# Fitting a nanobody to the archaeal UPF0292 protein LFW831_02820

How does a binder grip a surface that offers so much backbone? This site on LFW831_02820 combines glycine- and proline-rich loops with aliphatic strand residues and nearby basic side chains. A partner has to cover nonpolar surface while accommodating peptide groups and positive charges.

Target sequence: MQDNRNNARQKGTYDVEALEELISALLEASGRGAVIIVEGRRDQESLRALGIPGPVITASHKPALALAEDLARAHREIIVLTDWDEKGEEMALQIEKHLRCSGSRGDVEIRSRLKRLVKKDIKDVESLSQYVGRMRELYGT

Starting nanobody: QVQLQESGGGLVQPGGSLRLSCAASGSVSSIDLMGWYRQPPGKQREWVATIWISGKAKYADSVKGRFAISRDNAKNTVYLQMNDLKPEDTAVYYCNAQIDDIISWGQGTQVTVSS

The predicted pose of the binder on its target:
Amino acid sequence: MQDNRNNARQKGTYDVEALEELISALLEASGRGAVIIVEGRRDQESLRALGIPGPVITASHKPALALAEDLARAHREIIVLTDWDEKGEEMALQIEKHLRCSGSRGDVEIRSRLKRLVKKDIKDVESLSQYVGRMRELYGT
Amino acid sequence: QVQLQESGGGLVQPGGSLRLSCAASGSVSSIDLMGWYRQPPGKQREWVATIWISGKAKYADSVKGRFAISRDNAKNTVYLQMNDLKPEDTAVYYCNAQIDDIISWGQGTQVTVSS
């Protein structure tokens, strides 16, 4: 079939579906009581706008080791969702490393999968809710 | 540090009602959100409802229209009014609270819906 004029529409639809699956994964984990770690308050507000109901804490005012040790003692399920820029990547690596050293585990897979979908267009979690809204409007049903 | 105490659980028949309370004490000057979760027998804990300091509330689809969350800021207490209870609502109900980056959980209160 040579109708390539629909390829952009079909690619956008697949991107929205993949994005919705990841948002659903965040919602499900949060619904189990998972703690989501973000960098700042505006990131937290973005997740609230997406409907995340559970604890979302900020990491930017505390050393990664201290944060990881506190989380490992108090919580069974931890999701690391720092920004996709260089600072956020380093923060995610350090938090996950320190969680492992404390006998715990941080989920970085949702962050990694989101990065592959959105980093071309946005670099921070603060922008995620508006980005999802735009993608839904352009390509969703 | 914040301490949470749930109360109001018990045994109730299908179609009945219960009101759960969760009182926060300690350093409670600025609780960002409070929420209710439940853990049914043999299942993972699941979210029920959340209320923010603004008074905005959200609910899991399974309880919308039957449950109502509210808070009394003067008493630092959150309530869960549960109406039209079903056997599937049987669970240990937990409250939590978030203040900045501190999250506290209550010990849980049993709700059993059975004839």

Numbering runs sequentially along each chain, without an antibody scheme. All structures and effects on binding here are computed, not measured.

At the start, binder framework residues Y37, Q44, R45, W47 and W105 gather around target G31, R32 and G33. Binder T50 hydrogen-bonds to the backbone of target P53, and CDR3 lies across target P55 to I57. Each mutant is made from the current lead, the best design so far, and compared with it.

## CDR3 and CDR1 around target P55

What does Q98W+I103F do? In CDR3, Q98 rests on target P55 and hydrogen-bonds to the backbone of target V56, while I103 contacts target V35, P55 and H75.

Prediction: The mutant is far less likely to bind, by the model, and has no reliable pose. Losing the glutamine's hydrogen bond or crowding the strand with rings could be responsible, but this pair cannot separate the two.

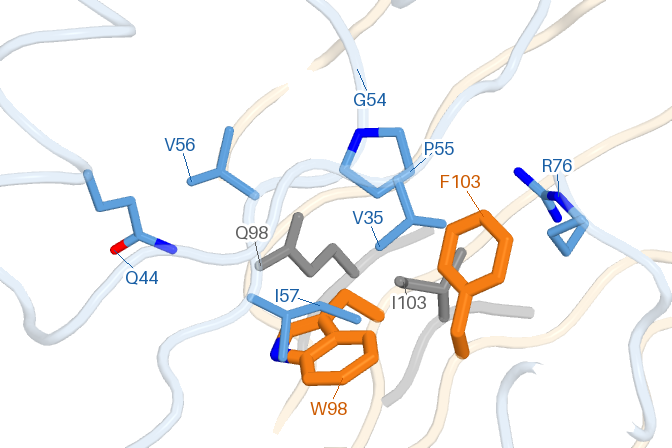
Q98W+I103F near target V35, P55, V56 and I57, with old side chains gray, new ones orange and target residues blue. Dashes in these pictures mark polar contacts in a single prediction; the discussion ignores those that don't recur across predictions.

What follows from L33V, where the CDR1 leucine only grazes target R48 and G54?

Prediction: This edit is predicted to weaken binding greatly. The model cannot place the mutant with confidence. Such light contacts do not explain the loss, though leucine may support the binder's own loops.

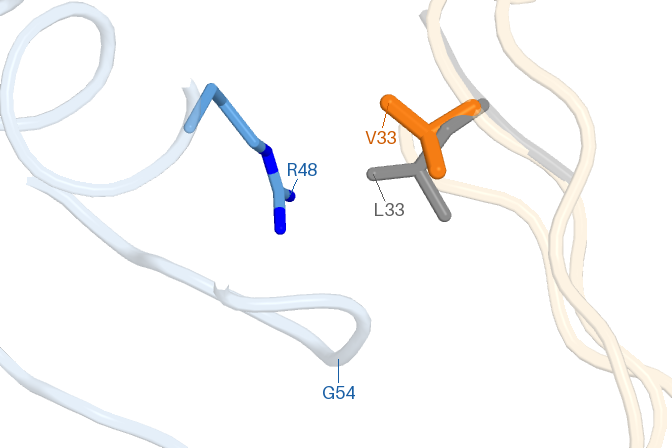
L33V beside target R48 and G54.

How does D32R+Q98S fare? D32 in CDR1 has no stable target contact, while Q98 engages target P55 and V56.

Prediction: A much weaker binder is expected, with no dependable pose. Serine may be too short to reach the target backbone, and arginine may be repelled by basic target residues. Either edit could be the cause.

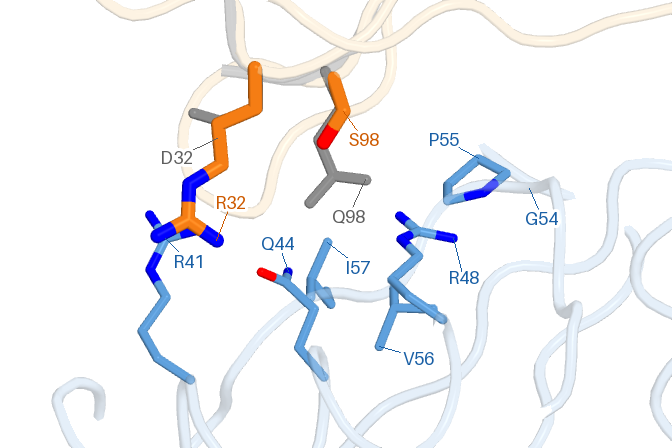
D32R+Q98S overlaid on the starting pose, near target R41, R48, P55 and V56.

What about D100T+I103V in CDR3? D100 brushes target I57, and I103 sits against target V35, P55 and H75.

Prediction: The pair is predicted to strengthen binding, and this mutant becomes the current lead. T100 has no persistent target contact, while V103 still meets target P55 and H75. A smaller branched side chain may fit more easily, or removing a charge may help.

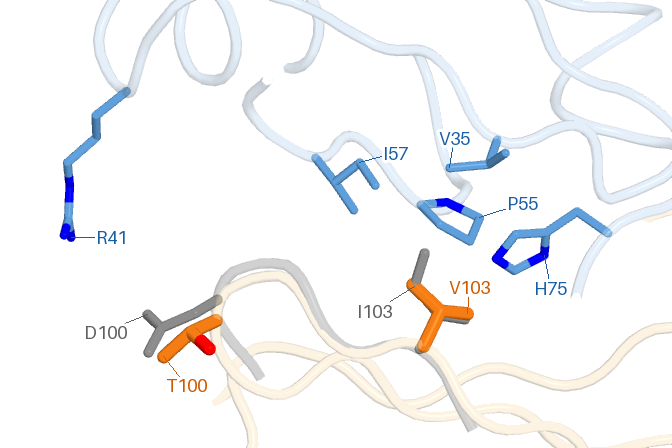
D100T+I103V with target V35, R41, P55, I57 and H75.

## CDR1 and CDR2 beside the basic helix

How does the current lead respond to L33F+K58R? Binder L33 lightly touches target R48 and G54, and K58 in CDR2 skims target R48 and G51.

Prediction: By the model, binding becomes less likely, so neither edit is kept. F33 now presses on target G54 and P55, while R58 stays as peripheral as the lysine. Added contact need not mean a better fit. Together with L33V, this suggests that position 33 suits leucine, although K58R may share the blame.

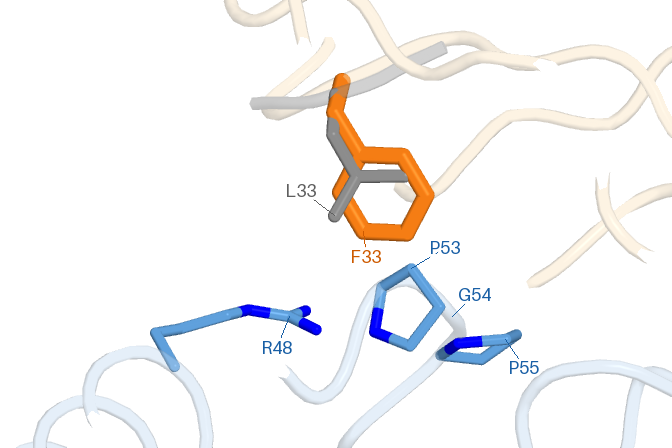
L33F near target R48, P53, G54 and P55.

What happens with D32E, which lengthens a CDR1 acid that has no regular partner on the target?

Prediction: The mutant is expected to be a stronger binder and takes over as the current lead. E32 forms a salt bridge with target R41. The extra methylene probably brings the carboxylate within reach of this helix arginine.

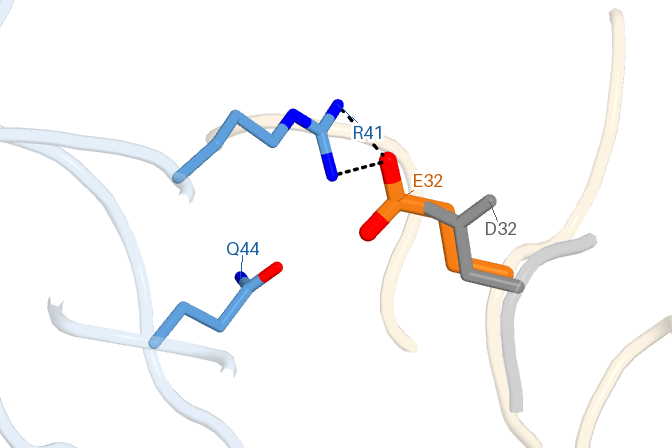
D32E beside target R41 and Q44.

## CDR3 along the target strand

What is the effect of D101I? This CDR3 aspartate makes only glancing contact with target I57, T58, H61 and K62.

Prediction: Binding is predicted to weaken sharply, and D101 stays. The isoleucine lies against target I57 and K62, but that packing apparently cannot replace a negative charge near the lysine. Aspartate may also help shape the loop.

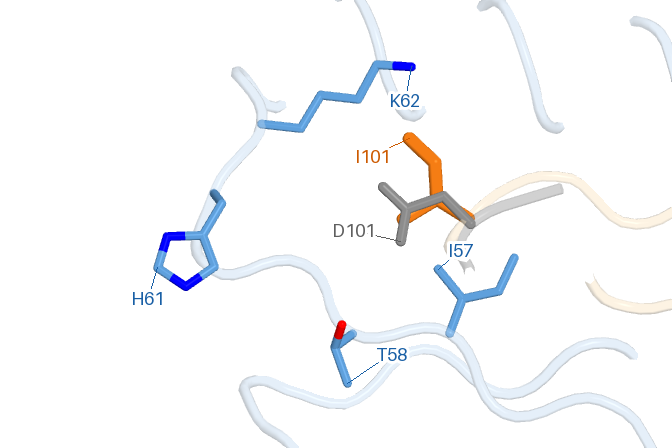
D101I among target I57, T58, H61 and K62.

What does V103F do alone, at a valine that rests against target P55 and H75?

Prediction: The model rates this mutant far less likely to bind and finds no convincing pose. The ring is probably too bulky for this space, which could also account for the result of Q98W+I103F.

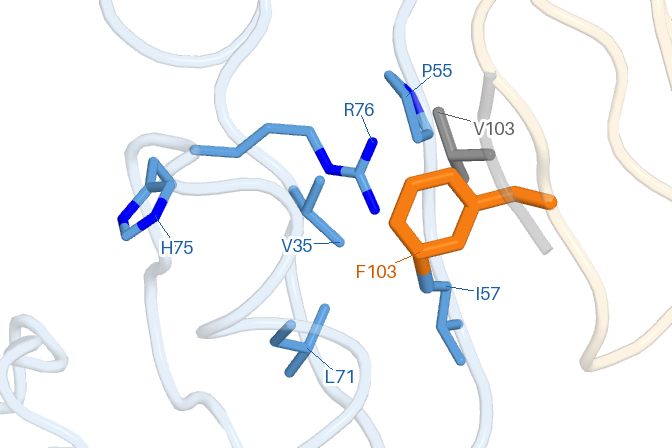
V103F with target V35, P55, I57, L71, H75 and R76.

How does N96M+V103L compare? N96 in CDR3 just reaches target P55, and V103 contacts target P55 and H75.

Prediction: This mutant is expected to be a weaker binder and is set aside. M96 remains marginal, and L103 keeps target P55 but loses H75, although binder Y37 gains a hydrogen bond to the backbone of target S30. Leucine's shape may fit less well than valine's, but the methionine could also contribute.

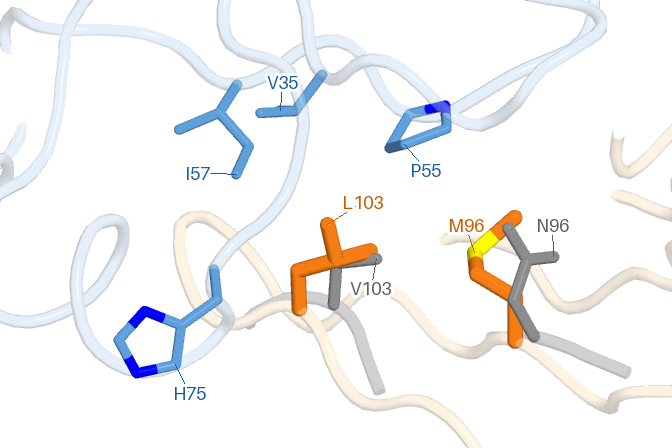
N96M+V103L near target V35, P55, I57 and H75.

## CDR2 and target R48

Does I53N make a difference? This CDR2 isoleucine has no consistent contact with the target.

Prediction: Modelled binding is about the same, and the current lead stands. N53 also finds no partner, so polarity here seems to matter little. Elsewhere, binder V103 picks up contact with target I57, without evident benefit.

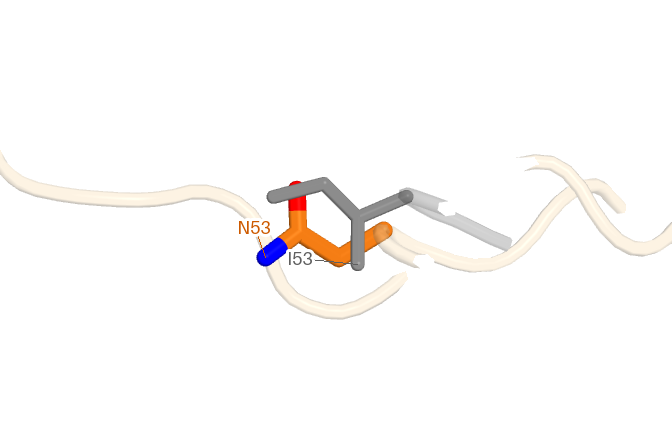
I53N, with no target residue near enough to draw.

What comes of W52F, where the CDR2 tryptophan lies against target R48?

Prediction: The mutant is more likely to bind, by the model, and becomes the current lead. F52 keeps the contact with target R48, as aromatic faces often do with arginine. The smaller ring may settle more comfortably, though the contacts alone do not explain the gain.

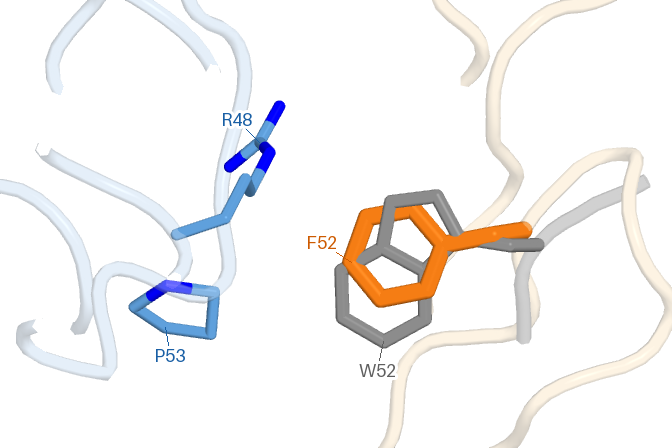
W52F beside target R48 and P53.

## CDR3 near target K62 and H75

How does D101I behave in this background? Binder D101 now leans on target I57 and forms a salt bridge with target K62.

Prediction: The edit is predicted to weaken binding and is dropped. I101 touches both target residues but cannot pair with the charge. Binder V103 also loses its contact with target V35 and its backbone hydrogen bond to target H75. Both tests of D101I suggest that aspartate suits this spot better than a hydrophobic residue.

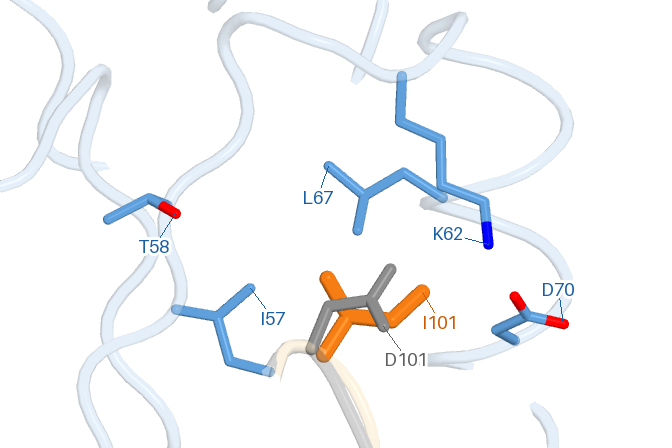
D101I with target I57, T58, K62, L67 and D70.

And D101M+V103N? D101 engages target I57 and K62, while V103 nestles among target V35, P55, I57 and H75, with a backbone hydrogen bond to the histidine.

Prediction: A far weaker binder is expected, and no trustworthy pose emerges. The pair removes the charge facing target K62 and puts an amide into a largely nonpolar patch. Either could plausibly cause the loss.

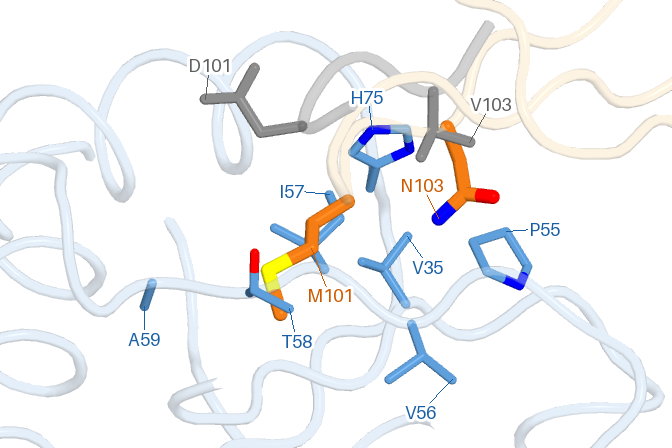
D101M+V103N overlaid on the current lead's pose, near target V35, P55, I57 and H75.

## The edges of CDR1 and CDR3

What does V28I change, at a CDR1 valine without lasting target contact?

Prediction: The mutant is about as likely to bind, by the model, and is not adopted. I28 likewise stays off the target. The backbone hydrogen bond between binder V103 and target H75 disappears, suggesting that it contributes little.

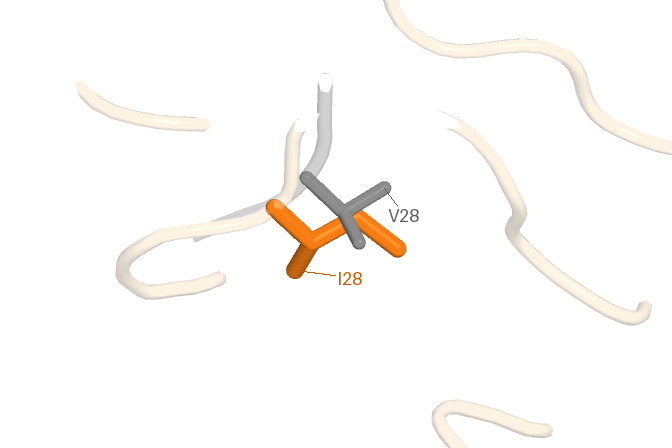
V28I, with no target residue within drawing distance.

How does T100G turn out, given that this CDR3 threonine now grazes target I57?

Prediction: Expected binding is essentially unchanged, so T100 remains. Glycine also grazes target I57, and the same backbone hydrogen bond to target H75 is lost. The threonine side chain therefore seems to supply little grip.

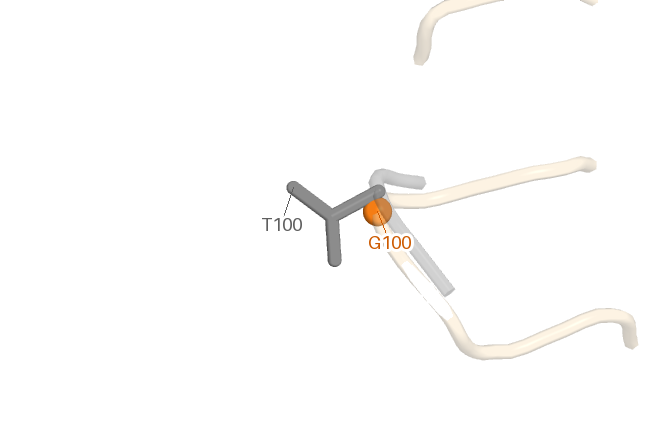
T100G beside target I57.

## What this target wants

The best design overall carries D32E+W52F+D100T+I103V. It is predicted to be a much stronger binder than the starting nanobody, and its interface is modelled with confidence.

Final nanobody: QVQLQESGGGLVQPGGSLRLSCAASGSVSSIELMGWYRQPPGKQREWVATIFISGKAKYADSVKGRFAISRDNAKNTVYLQMNDLKPEDTAVYYCNAQITDIVSWGQGTQVTVSS

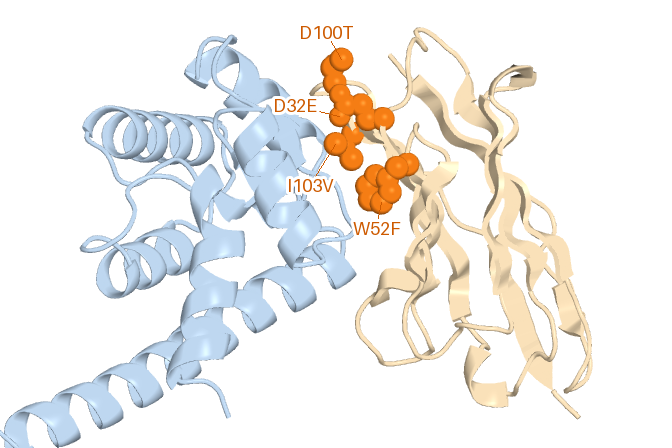
The final complex, with the target pale blue, the binder pale orange and side chains that differ from the start as orange spheres.

The modelled interface rests on binder Y37, Q44, R45, W47 and W105 around target G31 to G33, with binder T50 and Q98 hydrogen-bonding to the target backbone. Of these, only Q98 is edited, and never alone, so their importance is mainly inferred from contacts.

The predictions favor acids that reach the target's basic residues: glutamate at binder position 32 for target R41, and aspartate at 101 for target K62. They also favor phenylalanine at 52 against target R48, leucine at 33, and a compact valine at 103 among target V35, P55, I57 and H75. Binder positions 28, 53 and 100 appear more tolerant.

They argue against an aromatic ring at 103, a hydrophobic replacement for D101, and shortening L33 to valine. On evidence from paired edits only, they also discourage replacing Q98 or placing arginine at 32, phenylalanine at 33, or leucine or asparagine at 103.